# Designing a Minibinder Against a Ham1 Family Protein

The target was a Ham1 family protein from unclassified Candidatus Saccharibacteria.

Target sequence: MVKPVFVTGNPNKTTYFSKLIGIEFDHHKLDLGEIQSTDLRKITEDKARRAYDILRRPILVEDVGLFFNALGNLPGPFIKFFVEEREGLEKLCRMLDGFSNRRAHTVVMTTYFDGETFTHFEGGASGEIATSPRGTGGYGYDAIWCVDGYGGKTRAELNKEDDGKSYLEARPLAVIREFFMEKIDEK

Starting binder sequence: VSVTVRDGRLSYRITILDDSEEARQLLERVKRRVYREGGPQAIVDRDMRLLGADGVEAMYKDS

In silico complex, binder last:
């Protein structure tokens, strides 16, 4: 198996993902725009294809969306645009004030492209959107994301250990690990 | 094609461009391995011990 490249802006993600999977990935940061779609699969396919065209190596990419069930496929992959706006977290919470359904879910899409075939590994978690941002920890939308299994707390309210567990639970690591073990055996 | 693996409270989806025996066999191997390794929670606990809480945090805080 040719050594794959994890295309990400975070070199620590590559280092620790390599330990979790049990194979070594090279790290590369590429400033790739994302196509406008509510479908994470289309986004990661396009990103992986473009990264492959530049690097000519097997590619791994990851992308995440947060989907409000009352809004269907939104904000979905566009969640980051809302988070980046002034008072974005408060505005996201208020988007659901007119609905009785505050349920939401994440999709974590990991995509491998070997130059011929895309393989998609879908993870995620279910939960609810807080009525207002809570907690001081976290990243991105964590202050509004109440992942199931943690007593109604937002991710930003969790201690470091529980936050880490919730992160790992949302990734389909067992399937990814098994897939790459098979690739090693084929060599 | 989507193939869903459910094991207690965790579920995984794998999508391959075609519906293949290889995908089905992969998921069956995953089910057997997860069972042998004590289930989904035991695996998460092991992965947390491998990286430590600081290591896992580094995967998502510095992007």
């Amino acid at each position: 198996m040719v050594k794959p490249v994890f295309v990400t802006g975070n070199p620590n993600k590559t280092t620790y993902f390599s330990k979790l999977i049990g194979i070594e990935f090279d790290h590369h940061k590429l400033d790739l725009g994302e196509i406008q779609s509510t479908d994470l699969r289309k986004i990661t396919e396009d990103k992986a294809r473009r990264a492959y065209d530049i690097l000519r190596r097997p590619i791994l990419v990851e992308d995440v969306g947060l989907f409000f069930n009352a809004l269907g496929n939104l904000p979905g992959p566009f969640i980051k645009f809302f988070v980046e706006e002034r008072e974005g977290l408060e505005k996201l919470c208020r988007m659901l004030d007119g609905f009785s359904n505050r349920r939401a879910h994440t999709v974590v899409m990991t995509t491998y492209f070997d130059g011929e075939t895309f393989t998609h590994f879908e993870g995620g978690a279910s939960g609810e959107i807080a009525t207002s941002p809570r907690g001081t920890g976290g990243y991105g939308y964590d202050a509004i994301w109440c992942v199931d299994g943690y007593g109604g707390k937002t991710r930003a309210e969790l201690n470091k250990e529980d936050d880490g567990k919730s992160y790992l639970e949302a990734r389909p690591l067992a399937v990814i690990r098994e897939f790459f073990m098979e690739k090693i055996d084929e060599k | 094609v989507s193939v869903t693996v459910r094991d207690g409270r965790l579920s995984y989806r794998i999508t391959i461009l075609d519906d293949s025996e290889e995908a089905r066999q992969l998921l069956e191997r995953v089910k057997r391995r997860v069972y042998r390794e004590g289930g989904p929670q035991a695996i998460v606990d092991r992965d947390m011990r491998l990286l430590g809480a600081d290591g896992v945090e580094a995967m998502y805080k510095d992007s």

All structures and binding outcomes here were predicted computationally, and none was measured.

## Candidate 1

A binder carrying tyrosine 12 to alanine, arginine 46 to glycine and aspartate 47 to tryptophan was predicted to associate about as readily as the running best, the starting design. Alanine in strand 2 gave up target Pro172. In helix 2, glycine removed a positive charge near target Arg177, while tryptophan traded a salt bridge to that arginine for packing against target Leu168, Leu173 and Ala174. Gains and losses may have cancelled.

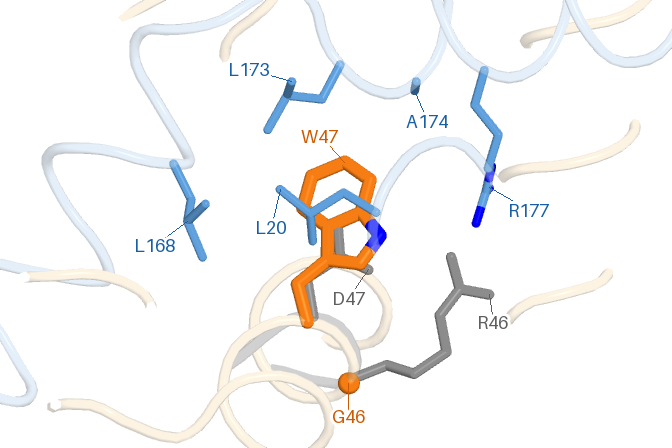
Aspartate 47 to tryptophan and arginine 46 to glycine near target Leu20, Leu168 and Arg177, with old side chains gray, new ones orange and target residues blue. Here and below, any dashes link polar atoms that lie close in one sampled model; the text counts only contacts that most of the models share.

## Candidate 2

Arginine 9 to tryptophan with methionine 59 to glutamate was a large predicted regression from the running best. No reliable pose emerged. Loop residue Arg9 had only grazed the target, whereas Met59 in helix 3 had nestled among target Lys13, Tyr16, Phe17, Leu20 and Tyr167. Burying a charge in this largely hydrophobic pocket was the likelier problem, though neither mutation was tested alone.

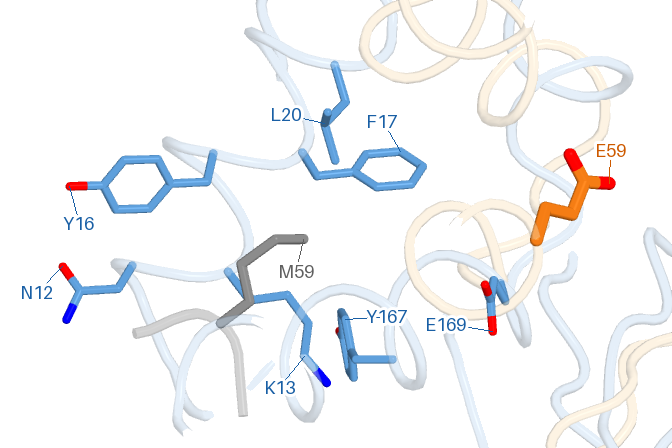
Methionine 59 to glutamate, superimposed on the earlier pose, near target Tyr16, Phe17 and Tyr167.

## Candidate 3

Applied to the running best, arginine 9 to histidine and tyrosine 12 to alanine were computed to be binding-neutral. The loop histidine rested against target Glu169, and alanine again lost target Pro172. The tyrosine ring seemed dispensable in this background.

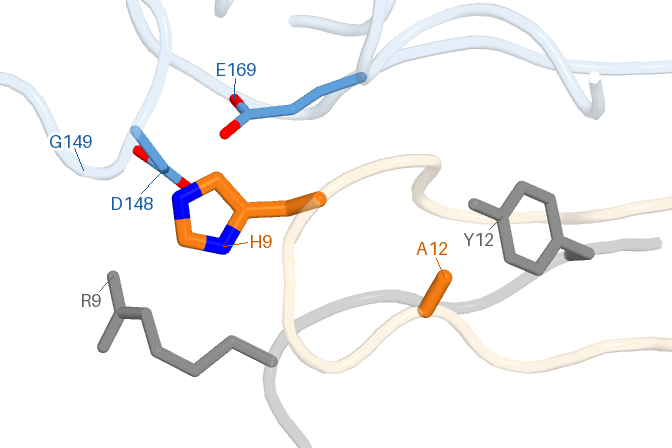
Arginine 9 to histidine and tyrosine 12 to alanine near target Gly149 and Glu169, with the old binder superimposed on the new pose.

## Candidate 4

Per the model, arginine 13 to serine, lysine 61 to glutamate and aspartate 62 to glutamate probably left recognition intact. Serine dropped a faint strand 2 contact with target Glu122. Near the binder's C-terminus, Glu61 formed a salt bridge with target Lys13, and Glu62 lay against target Tyr139. Repulsion between the two glutamates may have offset these gains.

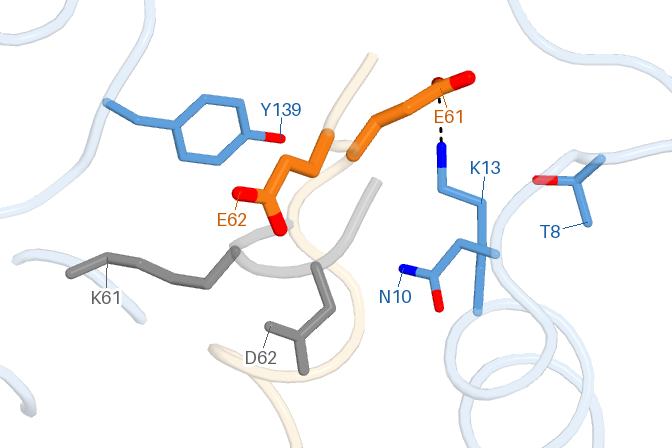
Lysine 61 to glutamate and aspartate 62 to glutamate near target Lys13 and Tyr139, with the old binder superimposed on the new pose.

## Candidate 5

Engineered into the running best, leucine 26 to alanine and aspartate 45 to glycine greatly loosened predicted binding. In helix 1, Leu26 had packed against target Val175, Glu178 and Phe179; in helix 2, Asp45 had paired with target Lys165. Both interactions vanished and the pose shifted. Alanine may have been too short to support helix 1 against the target, or glycine may have destabilized helix 2.

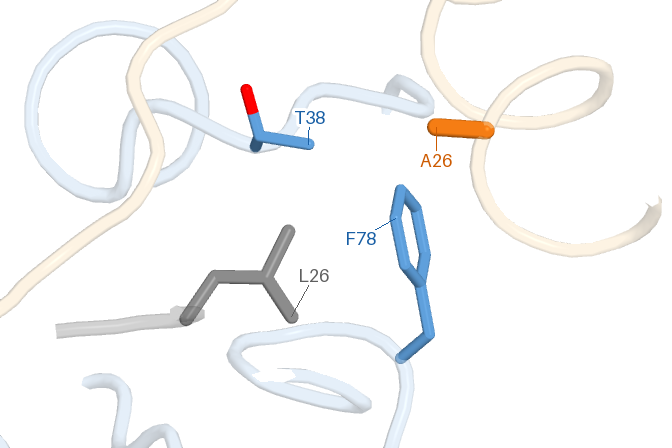
Leucine 26 to alanine, with target Thr38 and Phe78 drawn and the old binder superimposed on the new pose.

## Candidate 6

Introducing valine 34 to phenylalanine and glycine 55 to alanine gave tighter predicted binding. In helix 1, phenylalanine turned a glancing contact into packing against target Ala174, Val175 and Glu178. In helix 3, alanine placed a methyl group against target Tyr16, and plausibly steadied the helix. Binder Tyr12 and Leu17 also gained hydrogen bonds to the target backbone at Glu169 and Phe118, respectively. This candidate became the running best, with both mutations carried forward.

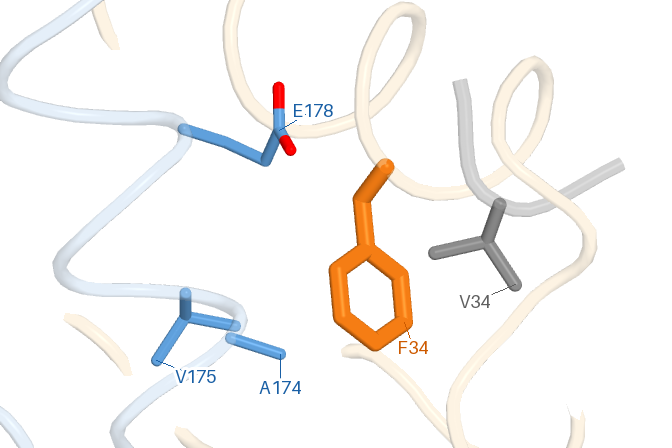
Valine 34 to phenylalanine beside target Ala174, Val175 and Glu178.

## Candidate 7

The variant with leucine 26 to arginine and alanine 55 to glutamate was predicted to associate about as readily as the running best. Arginine kept the packing against target Phe179 and added a salt bridge to target Glu182, while glutamate still touched target Tyr16. The carbon stems of these charged residues may have substituted for nonpolar side chains.

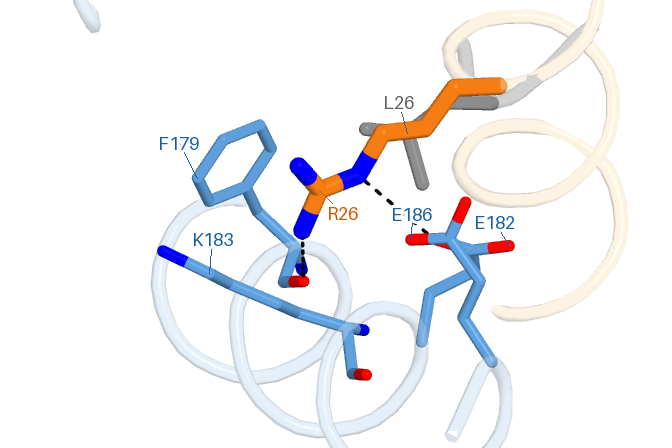
Leucine 26 to arginine beside target Phe179, Glu182 and Lys183.

## Candidate 8

Isoleucine 14 to valine with alanine 53 to valine brought no clear predicted change from the running best. The shorter strand 2 residue still reached target Phe121 and Val175, so little packing seemed lost. In helix 3, Val53 kept target Lys160 and added Glu161, without evident benefit.

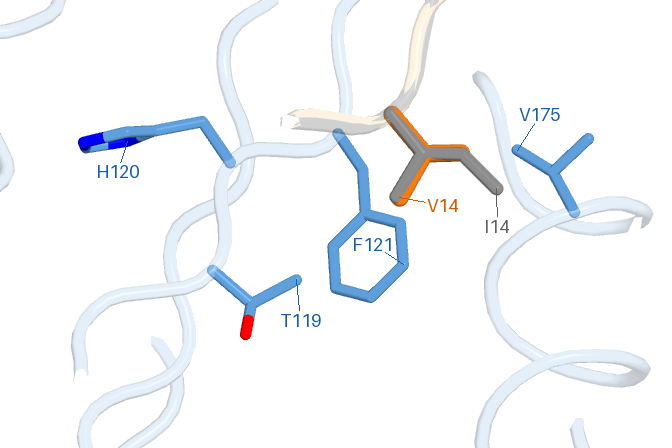
Isoleucine 14 to valine beside target Phe121 and Val175.

## Candidate 9

Applied to the running best, leucine 17 to aspartate, phenylalanine 34 to valine and alanine 53 to proline favored binding in the prediction. Loop residue Asp17 kept the backbone hydrogen bond to target Phe118, but lost target His120 and sat near the like charge of target Glu45. Val34 touched the same residues as phenylalanine, so the ring appeared unnecessary. Pro53 stayed against target Lys160.

These contacts did not explain the gain, although proline, which suits helix starts, may have preorganized helix 3. This candidate became the running best, carrying all three mutations along with Ala55.

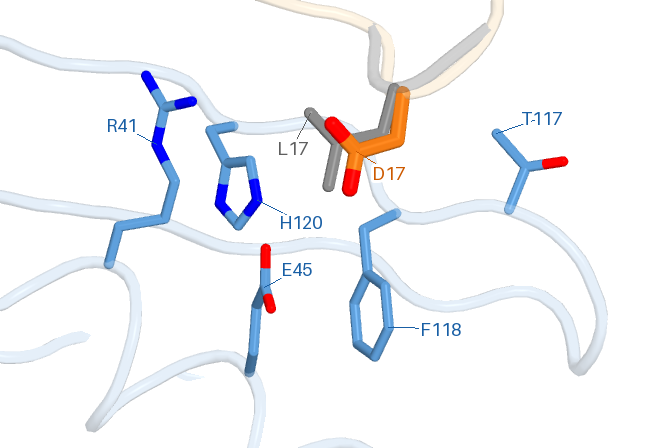
Leucine 17 to aspartate near target Glu45, Phe118 and His120.

## Candidate 10

Per the model, leucine 26 to glutamine and valine 34 to alanine probably left recognition intact. Glutamine exchanged packing for a hydrogen bond to target Glu182, and alanine only brushed target Glu178. Position 26 had now accepted leucine, arginine and glutamine, suggesting that reach mattered more there than hydrophobicity.

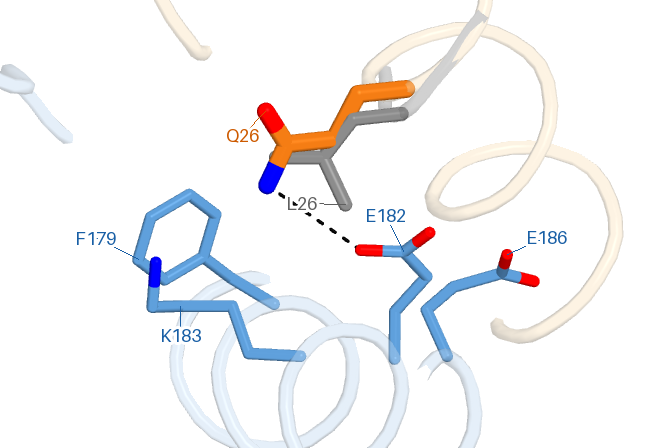
Leucine 26 to glutamine near target Phe179 and Glu182.

## Candidate 11

Engineered into the running best, valine 5 to glutamate, methionine 59 to glutamine and lysine 61 to glycine sharply loosened predicted binding. The model could not place the binder reliably. Val5 in strand 1 had touched target Val175, and Lys61 had touched target Gly138. As in candidate 2, a polar residue had replaced Met59, suggesting that its aromatic pocket preferred a nonpolar occupant. The new charge at position 5 or the flexible glycine could also have contributed.

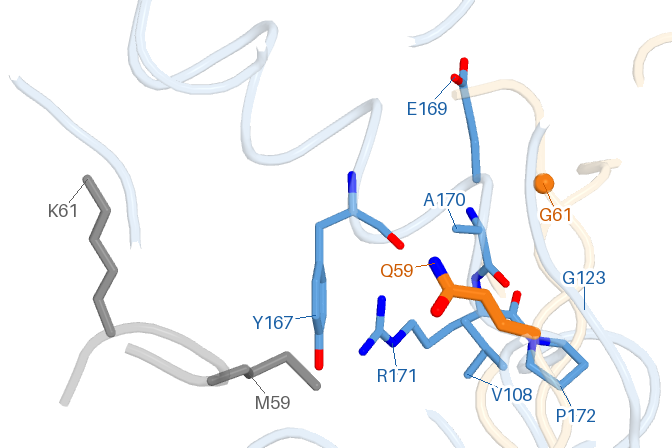
Methionine 59 to glutamine and lysine 61 to glycine, superimposed on the earlier pose, with target Tyr167, Glu169 and Pro172 drawn.

## Candidate 12

Introducing valine 5 to isoleucine, leucine 10 to histidine and methionine 48 to aspartate gave much looser predicted binding. The two strand positions kept their respective contacts with target Val175 and Glu169. In helix 2, however, Met48 had lain across target Glu161, Gly164, Lys165 and Leu168. Aspartate lost that packing and put a negative charge near target Glu161, making it the likeliest cause, though it was not isolated.

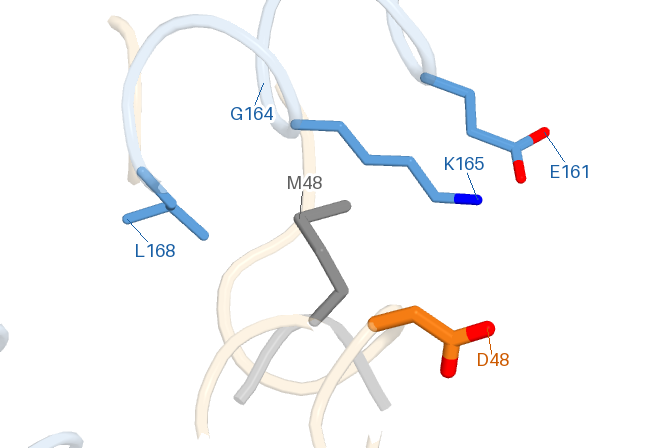
Methionine 48 to aspartate near target Glu161, Gly164, Lys165 and Leu168.

## Candidate 13

The variant with threonine 15 to valine and glutamate 57 to leucine was predicted to associate about as readily as the running best. Valine touched target Arg41 and kept strand 2 paired with target His120, a backbone interaction needing no particular side chain. Leucine in helix 3 lost the salt bridge to target Lys160, perhaps offset by a new one between binder Lys61 and target Asp163.

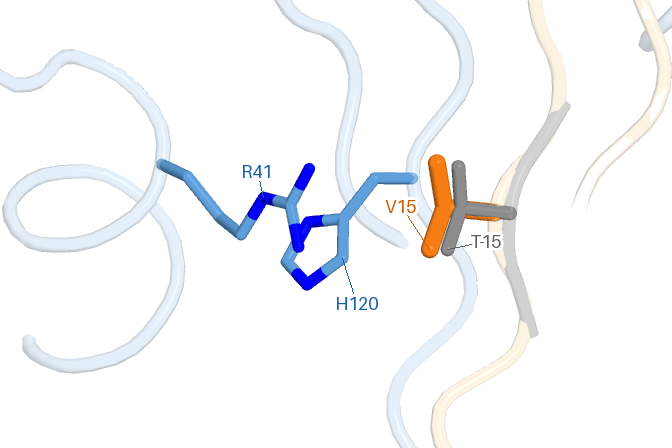
Threonine 15 to valine beside target Arg41 and His120.

## Candidate 14

Isoleucine 16 to alanine, leucine 50 to valine and proline 53 to glycine made little predicted difference to the running best. Alanine in strand 2 and glycine in helix 3 only skimmed target Thr119 and Lys160, respectively. Valine in helix 2 kept target Lys19 and added Leu20. Tolerance of glycine cast doubt on proline alone explaining the gain in candidate 9.

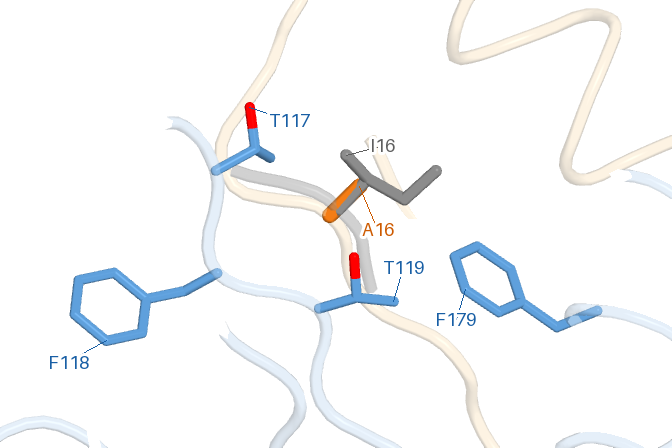
Isoleucine 16 to alanine near target Phe118 and Thr119.

## Candidate 15

Applied to the running best, glutamine 41 to methionine and lysine 61 to phenylalanine were computed to be binding-neutral. Position 41 in helix 2 remained peripheral, grazing target Glu169. Phe61 left target Gly138 and made a backbone hydrogen bond to target Asn10, so its ring apparently found no useful pocket.

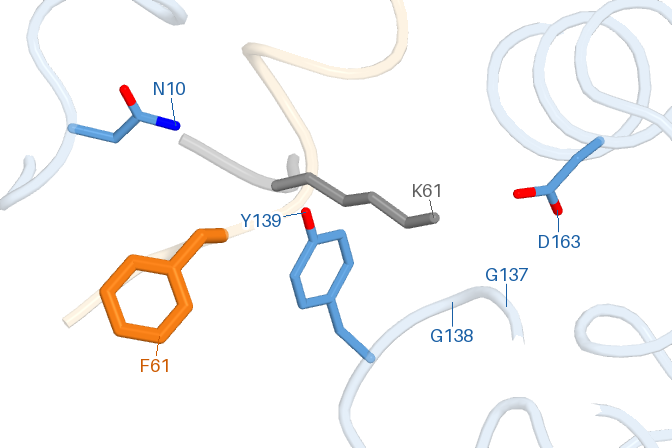
Lysine 61 to phenylalanine near target Asn10, Gly138 and Tyr139.

## Candidate 16

Per the model, isoleucine 43 to valine, alanine 55 to leucine and lysine 61 to isoleucine probably left recognition intact. Val43 in helix 2 kept target Ala174, Leu55 kept target Tyr16, and Ile61 moved to target Tyr139. The salt bridge from binder Asp45 to target Lys165 disappeared, suggesting that its loss alone did not explain candidate 5.

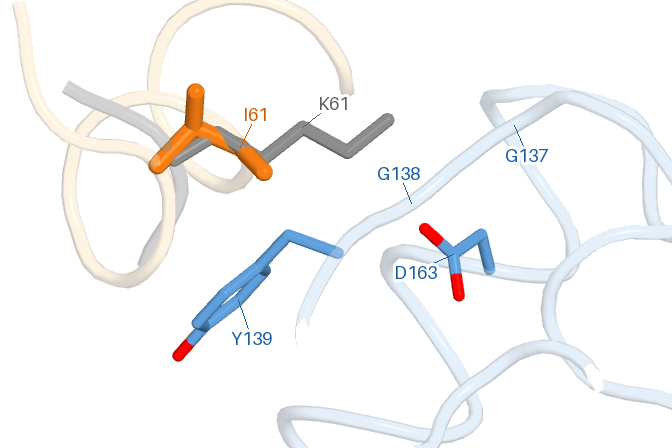
Lysine 61 to isoleucine near target Gly138 and Tyr139.

## What the predictions favored

The overall best was candidate 9, with a confidently modelled interface and far better predicted binding than the start. Its net mutations were leucine 17 to aspartate, alanine 53 to proline and glycine 55 to alanine, none tested alone.

Final binder sequence: VSVTVRDGRLSYRITIDDDSEEARQLLERVKRRVYREGGPQAIVDRDMRLLGPDAVEAMYKDS

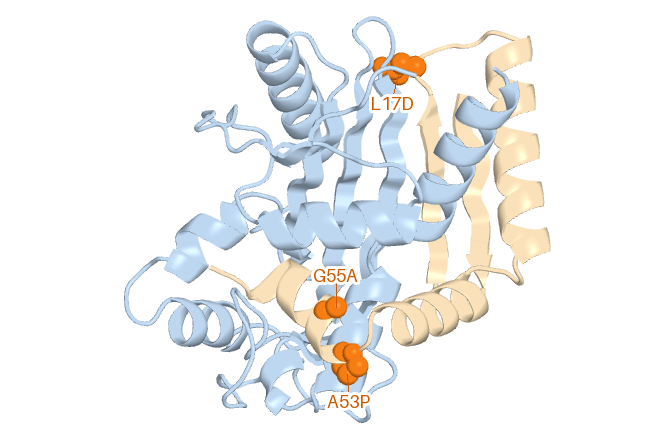
The final complex, with the target pale blue, the binder pale orange and side chains differing from the start as orange spheres.

The predictions favored keeping two nonpolar anchors: binder Met59 among target Tyr16, Phe17 and Tyr167, and binder Met48 across target Gly164 and Leu168. Binder position 26 appeared to need enough length to reach target Phe179 or Glu182, while alanine, glutamate or leucine at position 55 could each meet target Tyr16.

In the final model, binder residues 13, 15 and 17 paired through their backbones with target Glu122, His120 and Phe118, and accepted varied side chains. Binder Arg29 and Arg33 complemented the acidic target helix around Glu182, though neither was mutated.

The combinations to avoid, all predicted to bind far worse, included a polar residue at binder position 59, aspartate at 48, or alanine at 26 together with glycine at 45. Extra bulk or salt bridges at the rim brought no clear predicted gain.